# A minibinder against a SIMPL domain protein

The target was a SIMPL domain-containing protein from Rheinheimera baltica. Its binding site combined a helix, several strands and the adjoining loops.

Target sequence: MKTLFGALLLVCSFCALADNSLPANRHIAVRGSAELTTTPDIAVISFMVSSQQATSLDAKKDVDKRVNQFLDGLDAFAVQTAGVTATNLLTEPHYTYDSDGNELLSGYRASRSLSVRLTNIDQLNSLLNFGLEQQINEVKDIRLHSTKNNELRKKVAALAVENAKSNAEAMANAFDATLGKVYSINSNTEHQQGRYERIEVTGSRVDTRNINASAGRYLQATITFKSTVNAVYDLTVN

Starting minibinder, 76 residues: SDNERMRMIAGIAAFMIRQLLDEAGGPPDDEWEWAVRFPHRGELQVVRVRTLRSQSVLEIYDILVAAFKRKGLLPQ

The site's helical part ran from Leu124 to Glu133, and its strands included Asn137 to Val139, Glu197 to Arg205 and Ile211 to Arg217. Throughout, residues numbered above 100 are the target's, and the rest are the binder's. All structures were predicted, and the binding outcomes were computed from their interfaces rather than measured.

## The paired strands and the neighbouring helix

In trial 1, the E31L/P39L variant's predicted affinity for the target was maintained. On the binder's first strand, Leu31 packed against target Val206 and shared a backbone hydrogen bond with it, where Glu31 had only grazed it. Position 39 stayed at the fringe, near target Glu197. The added contacts brought no clear benefit, and the starting design was retained.

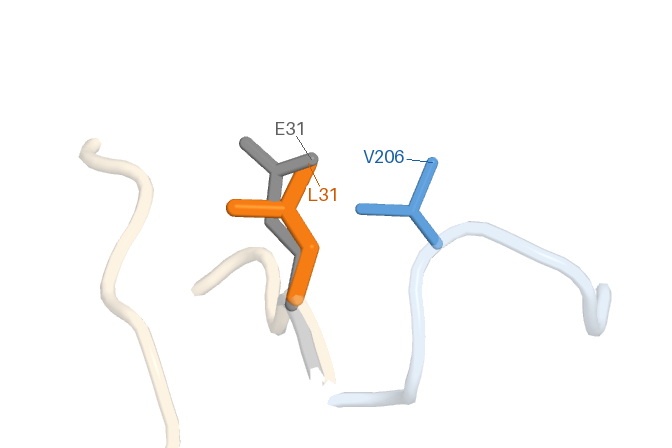
E31L beside target Val206, with the old binder laid onto the new pose, the old side chain gray, the new one orange and the target blue. Each close-up shows one of several predicted models, with close polar atoms joined by dashes; some don't hold up in repeat predictions, and the text doesn't count them.

With L20I in trial 2, the binder's modelled hold on the target was unchanged. Leu20, on the first helix, had brushed target Val201, and isoleucine added only glancing contact with Ala213 and Ala215. This loosely packed position seemed to accept either hydrophobic shape, and leucine stayed.

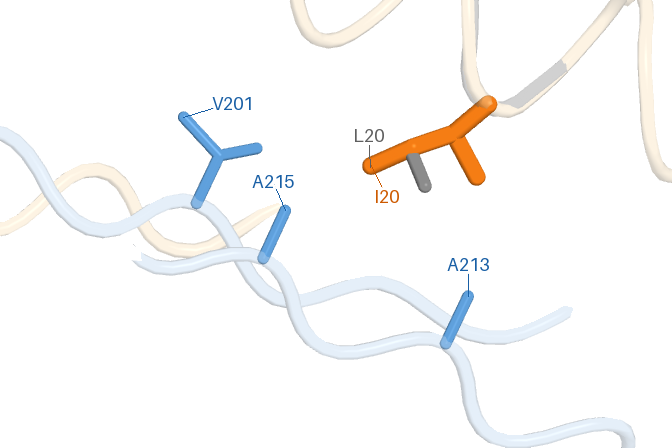
L20I with target Val201, Ala213 and Ala215.

With E31D/P39Q in trial 3, predicted binding held steady. Asp31 made the same contacts with target Val206 as leucine had, and Gln39 hardly reached Arg198. A bond between backbones requires no particular side chain, which may explain why such different residues behaved alike at position 31. Neither mutation was kept.

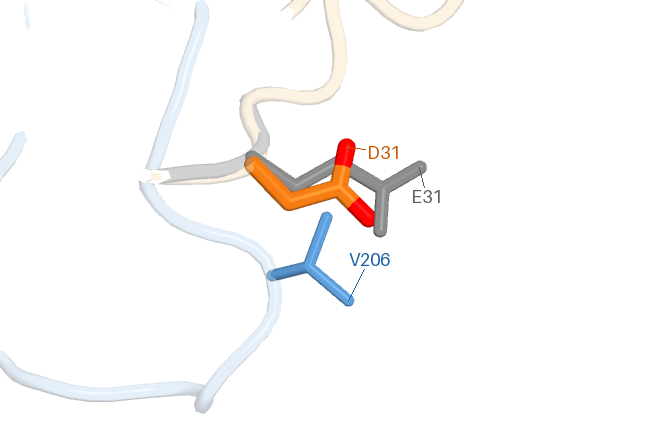
E31D next to target Val206.

In trial 4, V36H/R37F weakened predicted binding. On the binder's first strand, Val36 had rested against target Val201, while Arg37 paired with the backbone of Glu200 and hydrogen-bonded to Thr202. The variant could not be placed reliably and was dropped. A polar histidine beside Val201, or the loss of arginine's hydrogen-bonding side chain, might have been responsible.

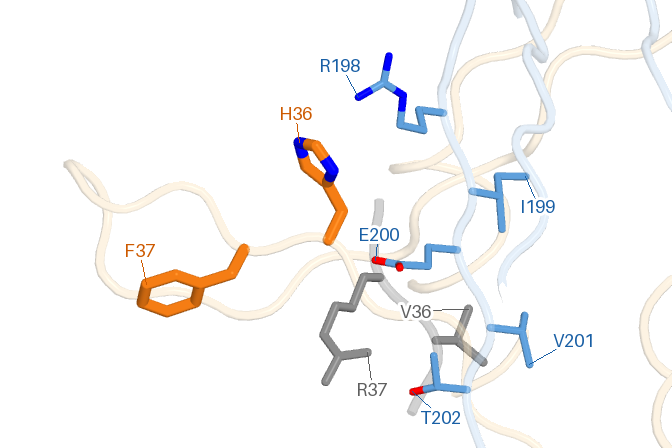
V36H/R37F laid onto the earlier pose, along target Arg198 to Thr202.

Trial 5 tested I17W/A35M, and computed binding went down. The binder's helical Ile17 had packed against target Val201, and Ala35 had paired with the backbone of Thr202. Both replacements were larger and may have crowded the meeting of helix and strands, but the pose was too uncertain to confirm this. The pair was discarded.

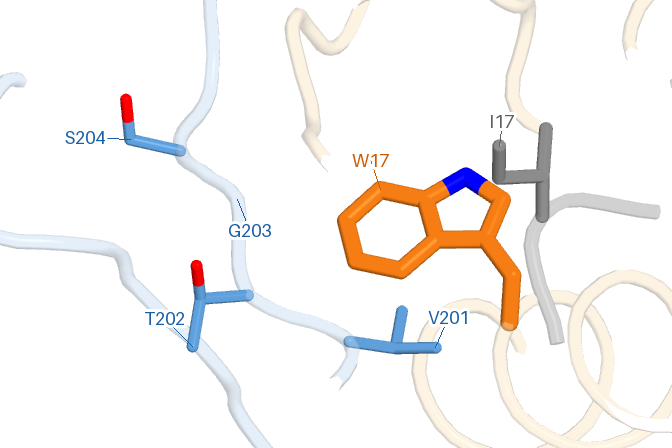
I17W with target Val201 to Ser204.

In trial 6, predicted engagement of the target by the A13L/F38M variant waned. Ala13 on the first helix had only skimmed target Val201, as Phe38 on the first strand had skimmed Arg198 and Ile199. No dependable pose emerged, and these slight contacts did not explain the loss. The starting design remained the best design so far.

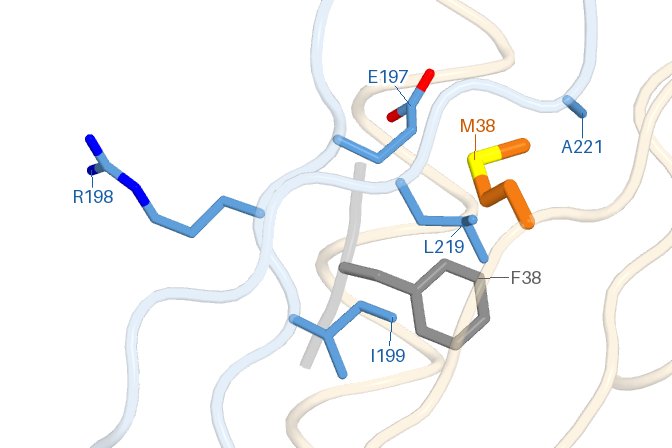
F38M laid onto the earlier pose, near target Glu197, Arg198 and Ile199.

## The binder's helices and the start of its strand

In trial 7, the Q19R/V57P variant's predicted affinity increased greatly. On the first helix, Gln19 had scarcely met the target, whereas Arg19 lay against Glu138 and formed a salt bridge with it. On the second helix, Pro57 touched target Leu132 more lightly than valine had. A long, positive side chain reaching an acid offered a plausible explanation, although proline might also have helped by restricting the backbone, and the mutations were never separated. New packing by binder Met16, Leu20 and Trp32 had also appeared in trial 3 without benefit. Both mutations were carried forward.

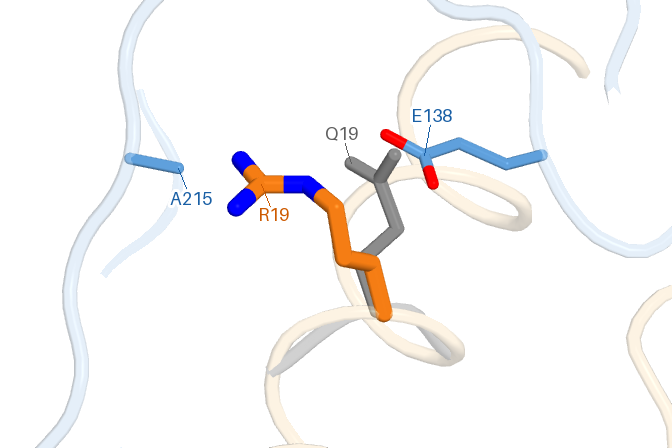
Q19R with target Glu138 and Ala215.

With E31Y/E33K in trial 8, the binder's modelled hold loosened. Both strand positions kept their backbone bonds, to target Val206 and Ser204 respectively, and Lys33 added packing against Val206, so the contacts did not account for the decline. Removing two acids and adding a base near target Arg205 may have been electrostatically unfavorable. Both glutamates stayed.

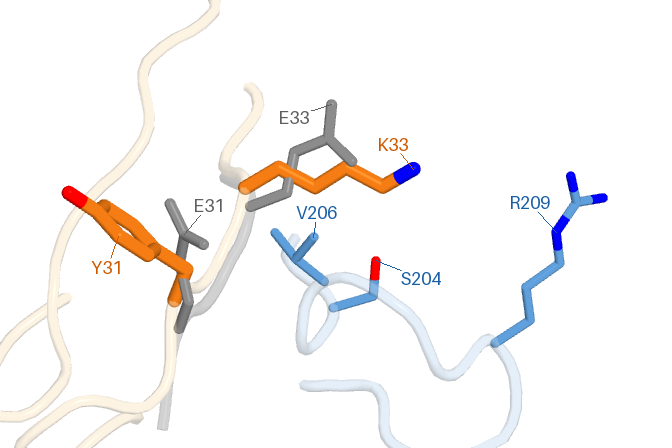
E31Y/E33K with target Ser204, Val206 and Arg209.

With E4D/M8R in trial 9, predicted binding improved. Near the start of the first helix, Asp4 made a hydrogen bond involving backbone with target Asn125, which Glu4 had only brushed. Arg8 lost methionine's backbone bond to Asn125 but still packed against Leu124, as arginine's hydrocarbon stem allows. Binder Phe15 also gained contact with target Leu128 and Gly131. The helix may have seated better, though neither mutation could be credited alone. This became the best design so far.

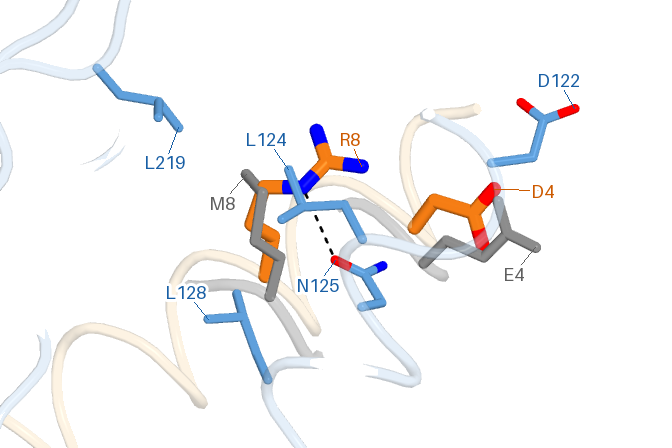
E4D/M8R with target Asp122, Leu124, Asn125, Leu128 and Leu219.

In trial 10, I12V/D30E had no appreciable effect on computed binding. The smaller Val12 on the first helix kept target Ile199 and exchanged Ile142 for Leu219, while Glu30 in the loop preserved the salt bridge to Arg205. Each mutation conserved its position's chemistry, probably explaining the tolerance. Neither was adopted.

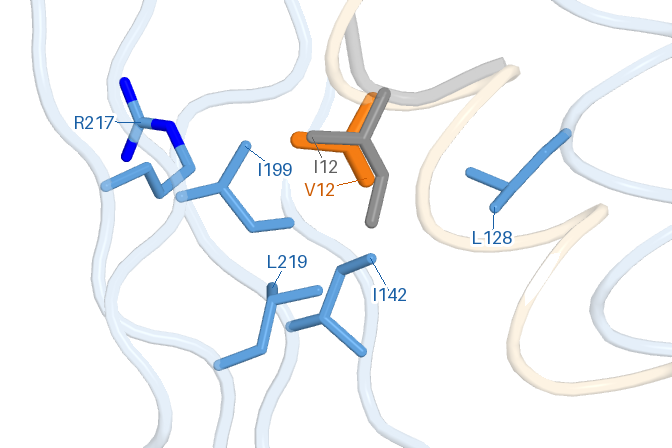
I12V among target Ile142, Ile199 and Leu219.

Trial 11 introduced G11A, and predicted binding went up. Gly11 on the first helix had made only faint contact with target Leu132, whereas alanine packed against Leu128. Its methyl group probably filled a small hydrophobic gap, and alanine also favors a helix more than glycine does. The mutation joined the best design so far.

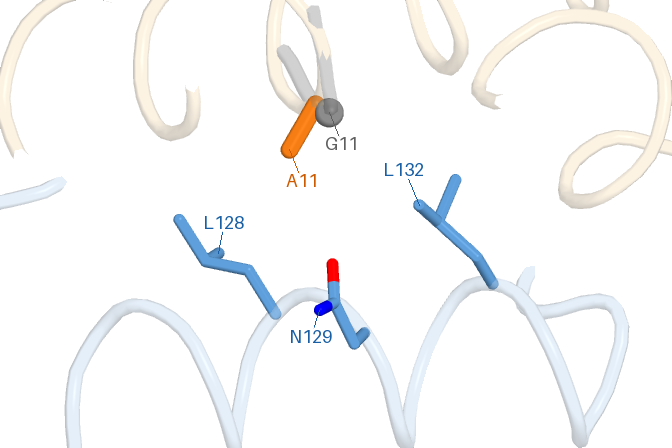
G11A facing target Leu128, Asn129 and Leu132.

## Along the target's helix and strand edge

In trial 12, modelled engagement by the L58D variant waned sharply. Leu58 on the second helix had packed against target Glu133, but aspartate found no stable contact. The binder shifted, and its Asp4 and Arg8 lost their bonds to target Asn125. Placing a short acid beside a glutamate probably replaced packing with repulsion. Leucine was retained.

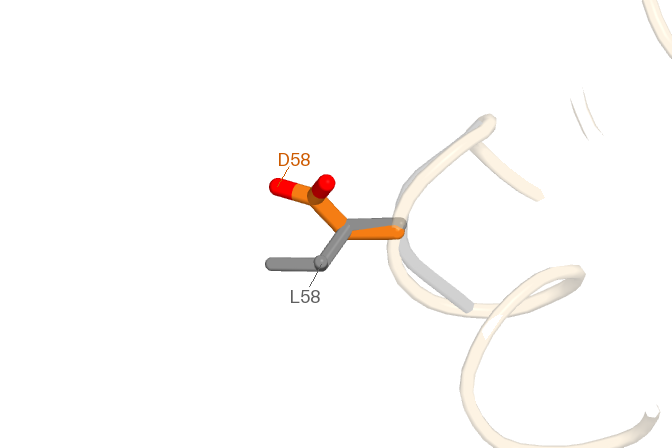
L58D with the old binder laid onto the new pose and no target residue near enough to draw.

In trial 13, the E33H variant's predicted affinity was maintained. Histidine preserved the strand's backbone bond to target Ser204, suggesting that an acid was not essential here. The mutation was not kept.

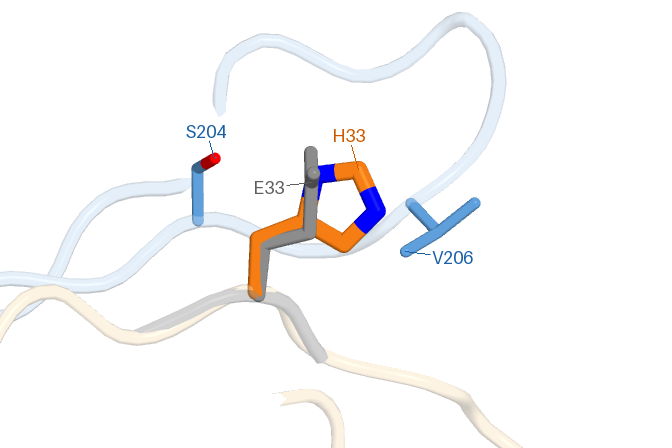
E33H beside target Ser204 and Val206.

With E33R/Y61I in trial 14, the binder's computed hold loosened greatly. Arg33 kept the backbone bond to target Ser204 and added packing against Val206. On the second helix, Tyr61 had spanned target Asn129 and Leu132, whereas isoleucine reached only Leu132. The missing ring could have mattered, as could a positive charge at position 33, echoing trial 8. The effects were not separable, and both mutations were dropped.

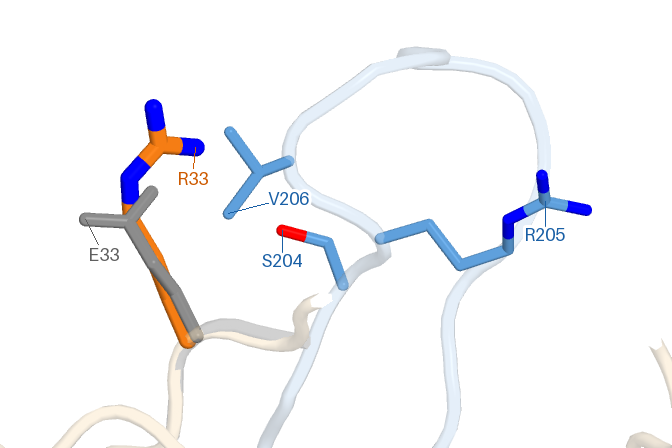
E33R with target Ser204, Arg205 and Val206.

With F15L in trial 15, predicted binding weakened. Phe15 on the first helix had covered target Leu128, Gly131, Leu132, Ile136 and Val139, while leucine retained only Leu132 and Val139. This hydrophobic patch appeared better filled by the broad aromatic ring, which stayed.

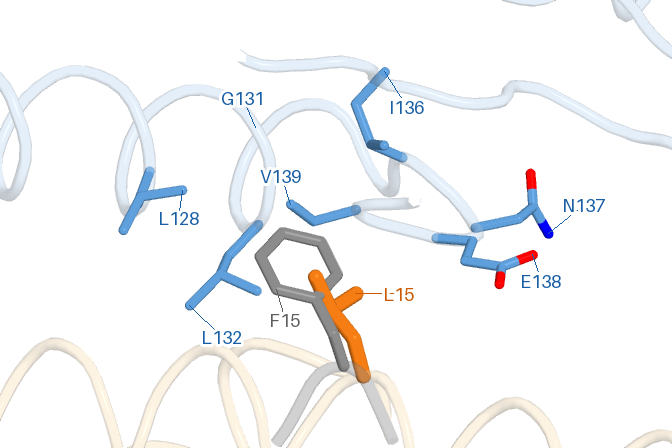
F15L amid target Leu128, Gly131, Leu132, Ile136 and Val139.

In trial 16, F15V/W32Y greatly weakened modelled binding. Val15 reached target Glu138 and Val139 but no longer packed against the target's helix. On the binder's strand, Tyr32 kept Ser204 and Arg205 but lost tryptophan's contacts with Gly203 and Ile211 to Ala213. Both smaller side chains probably contributed, in unknown shares, and neither was kept.

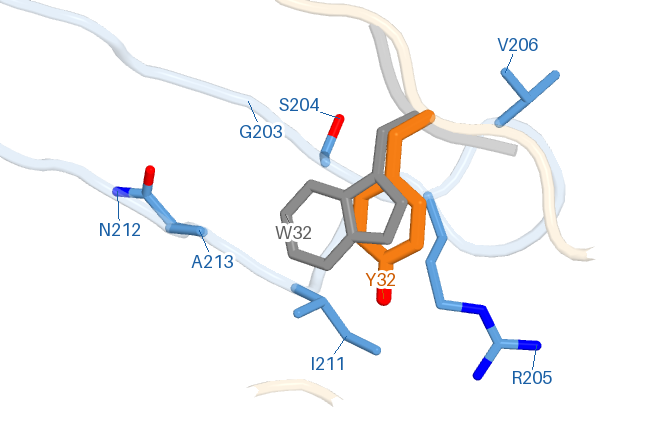
W32Y with target Gly203 to Val206 and Ile211 to Ala213.

## The interface as a whole

The best design overall came from trial 11 and carried E4D/M8R/G11A/Q19R/V57P. It was predicted to bind far better than the start, with a confidently modelled interface.

Final sequence: SDNDRMRRIAAIAAFMIRRLLDEAGGPPDDEWEWAVRFPHRGELQVVRVRTLRSQSPLEIYDILVAAFKRKGLLPQ

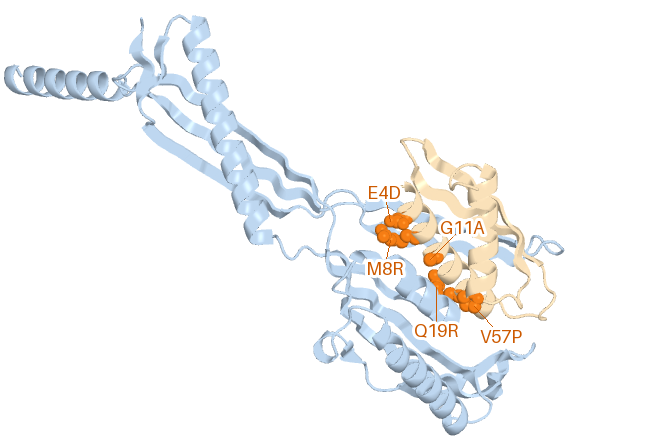
The final complex, with the target pale blue, the binder pale orange and the side chains changed from the start as orange spheres.

The predictions favored a binder strand paired with target Glu200 to Val206 through the backbones of positions 31, 33, 35 and 37. Around it, binder Met16, Ile17, Trp34 and Val36 gave target Val201 hydrophobic cover, Trp32 supplied a broad ring, and an acid at position 30 met target Arg205.

On the binder's helices, single mutations supported alanine over glycine at 11, phenylalanine over leucine at 15, and leucine over aspartate at 58. Paired mutations gave less direct support for Arg19 opposite target Glu138 together with Pro57, for Asp4 with Arg8 near target Asn125, and for Tyr61.

The predictions argued against shrinking Phe15 or placing an acid opposite target Glu133. Less certainly, they disfavored smaller residues at binder positions 32 and 61, lysine or arginine at 33, and added bulk or polarity around target Val201.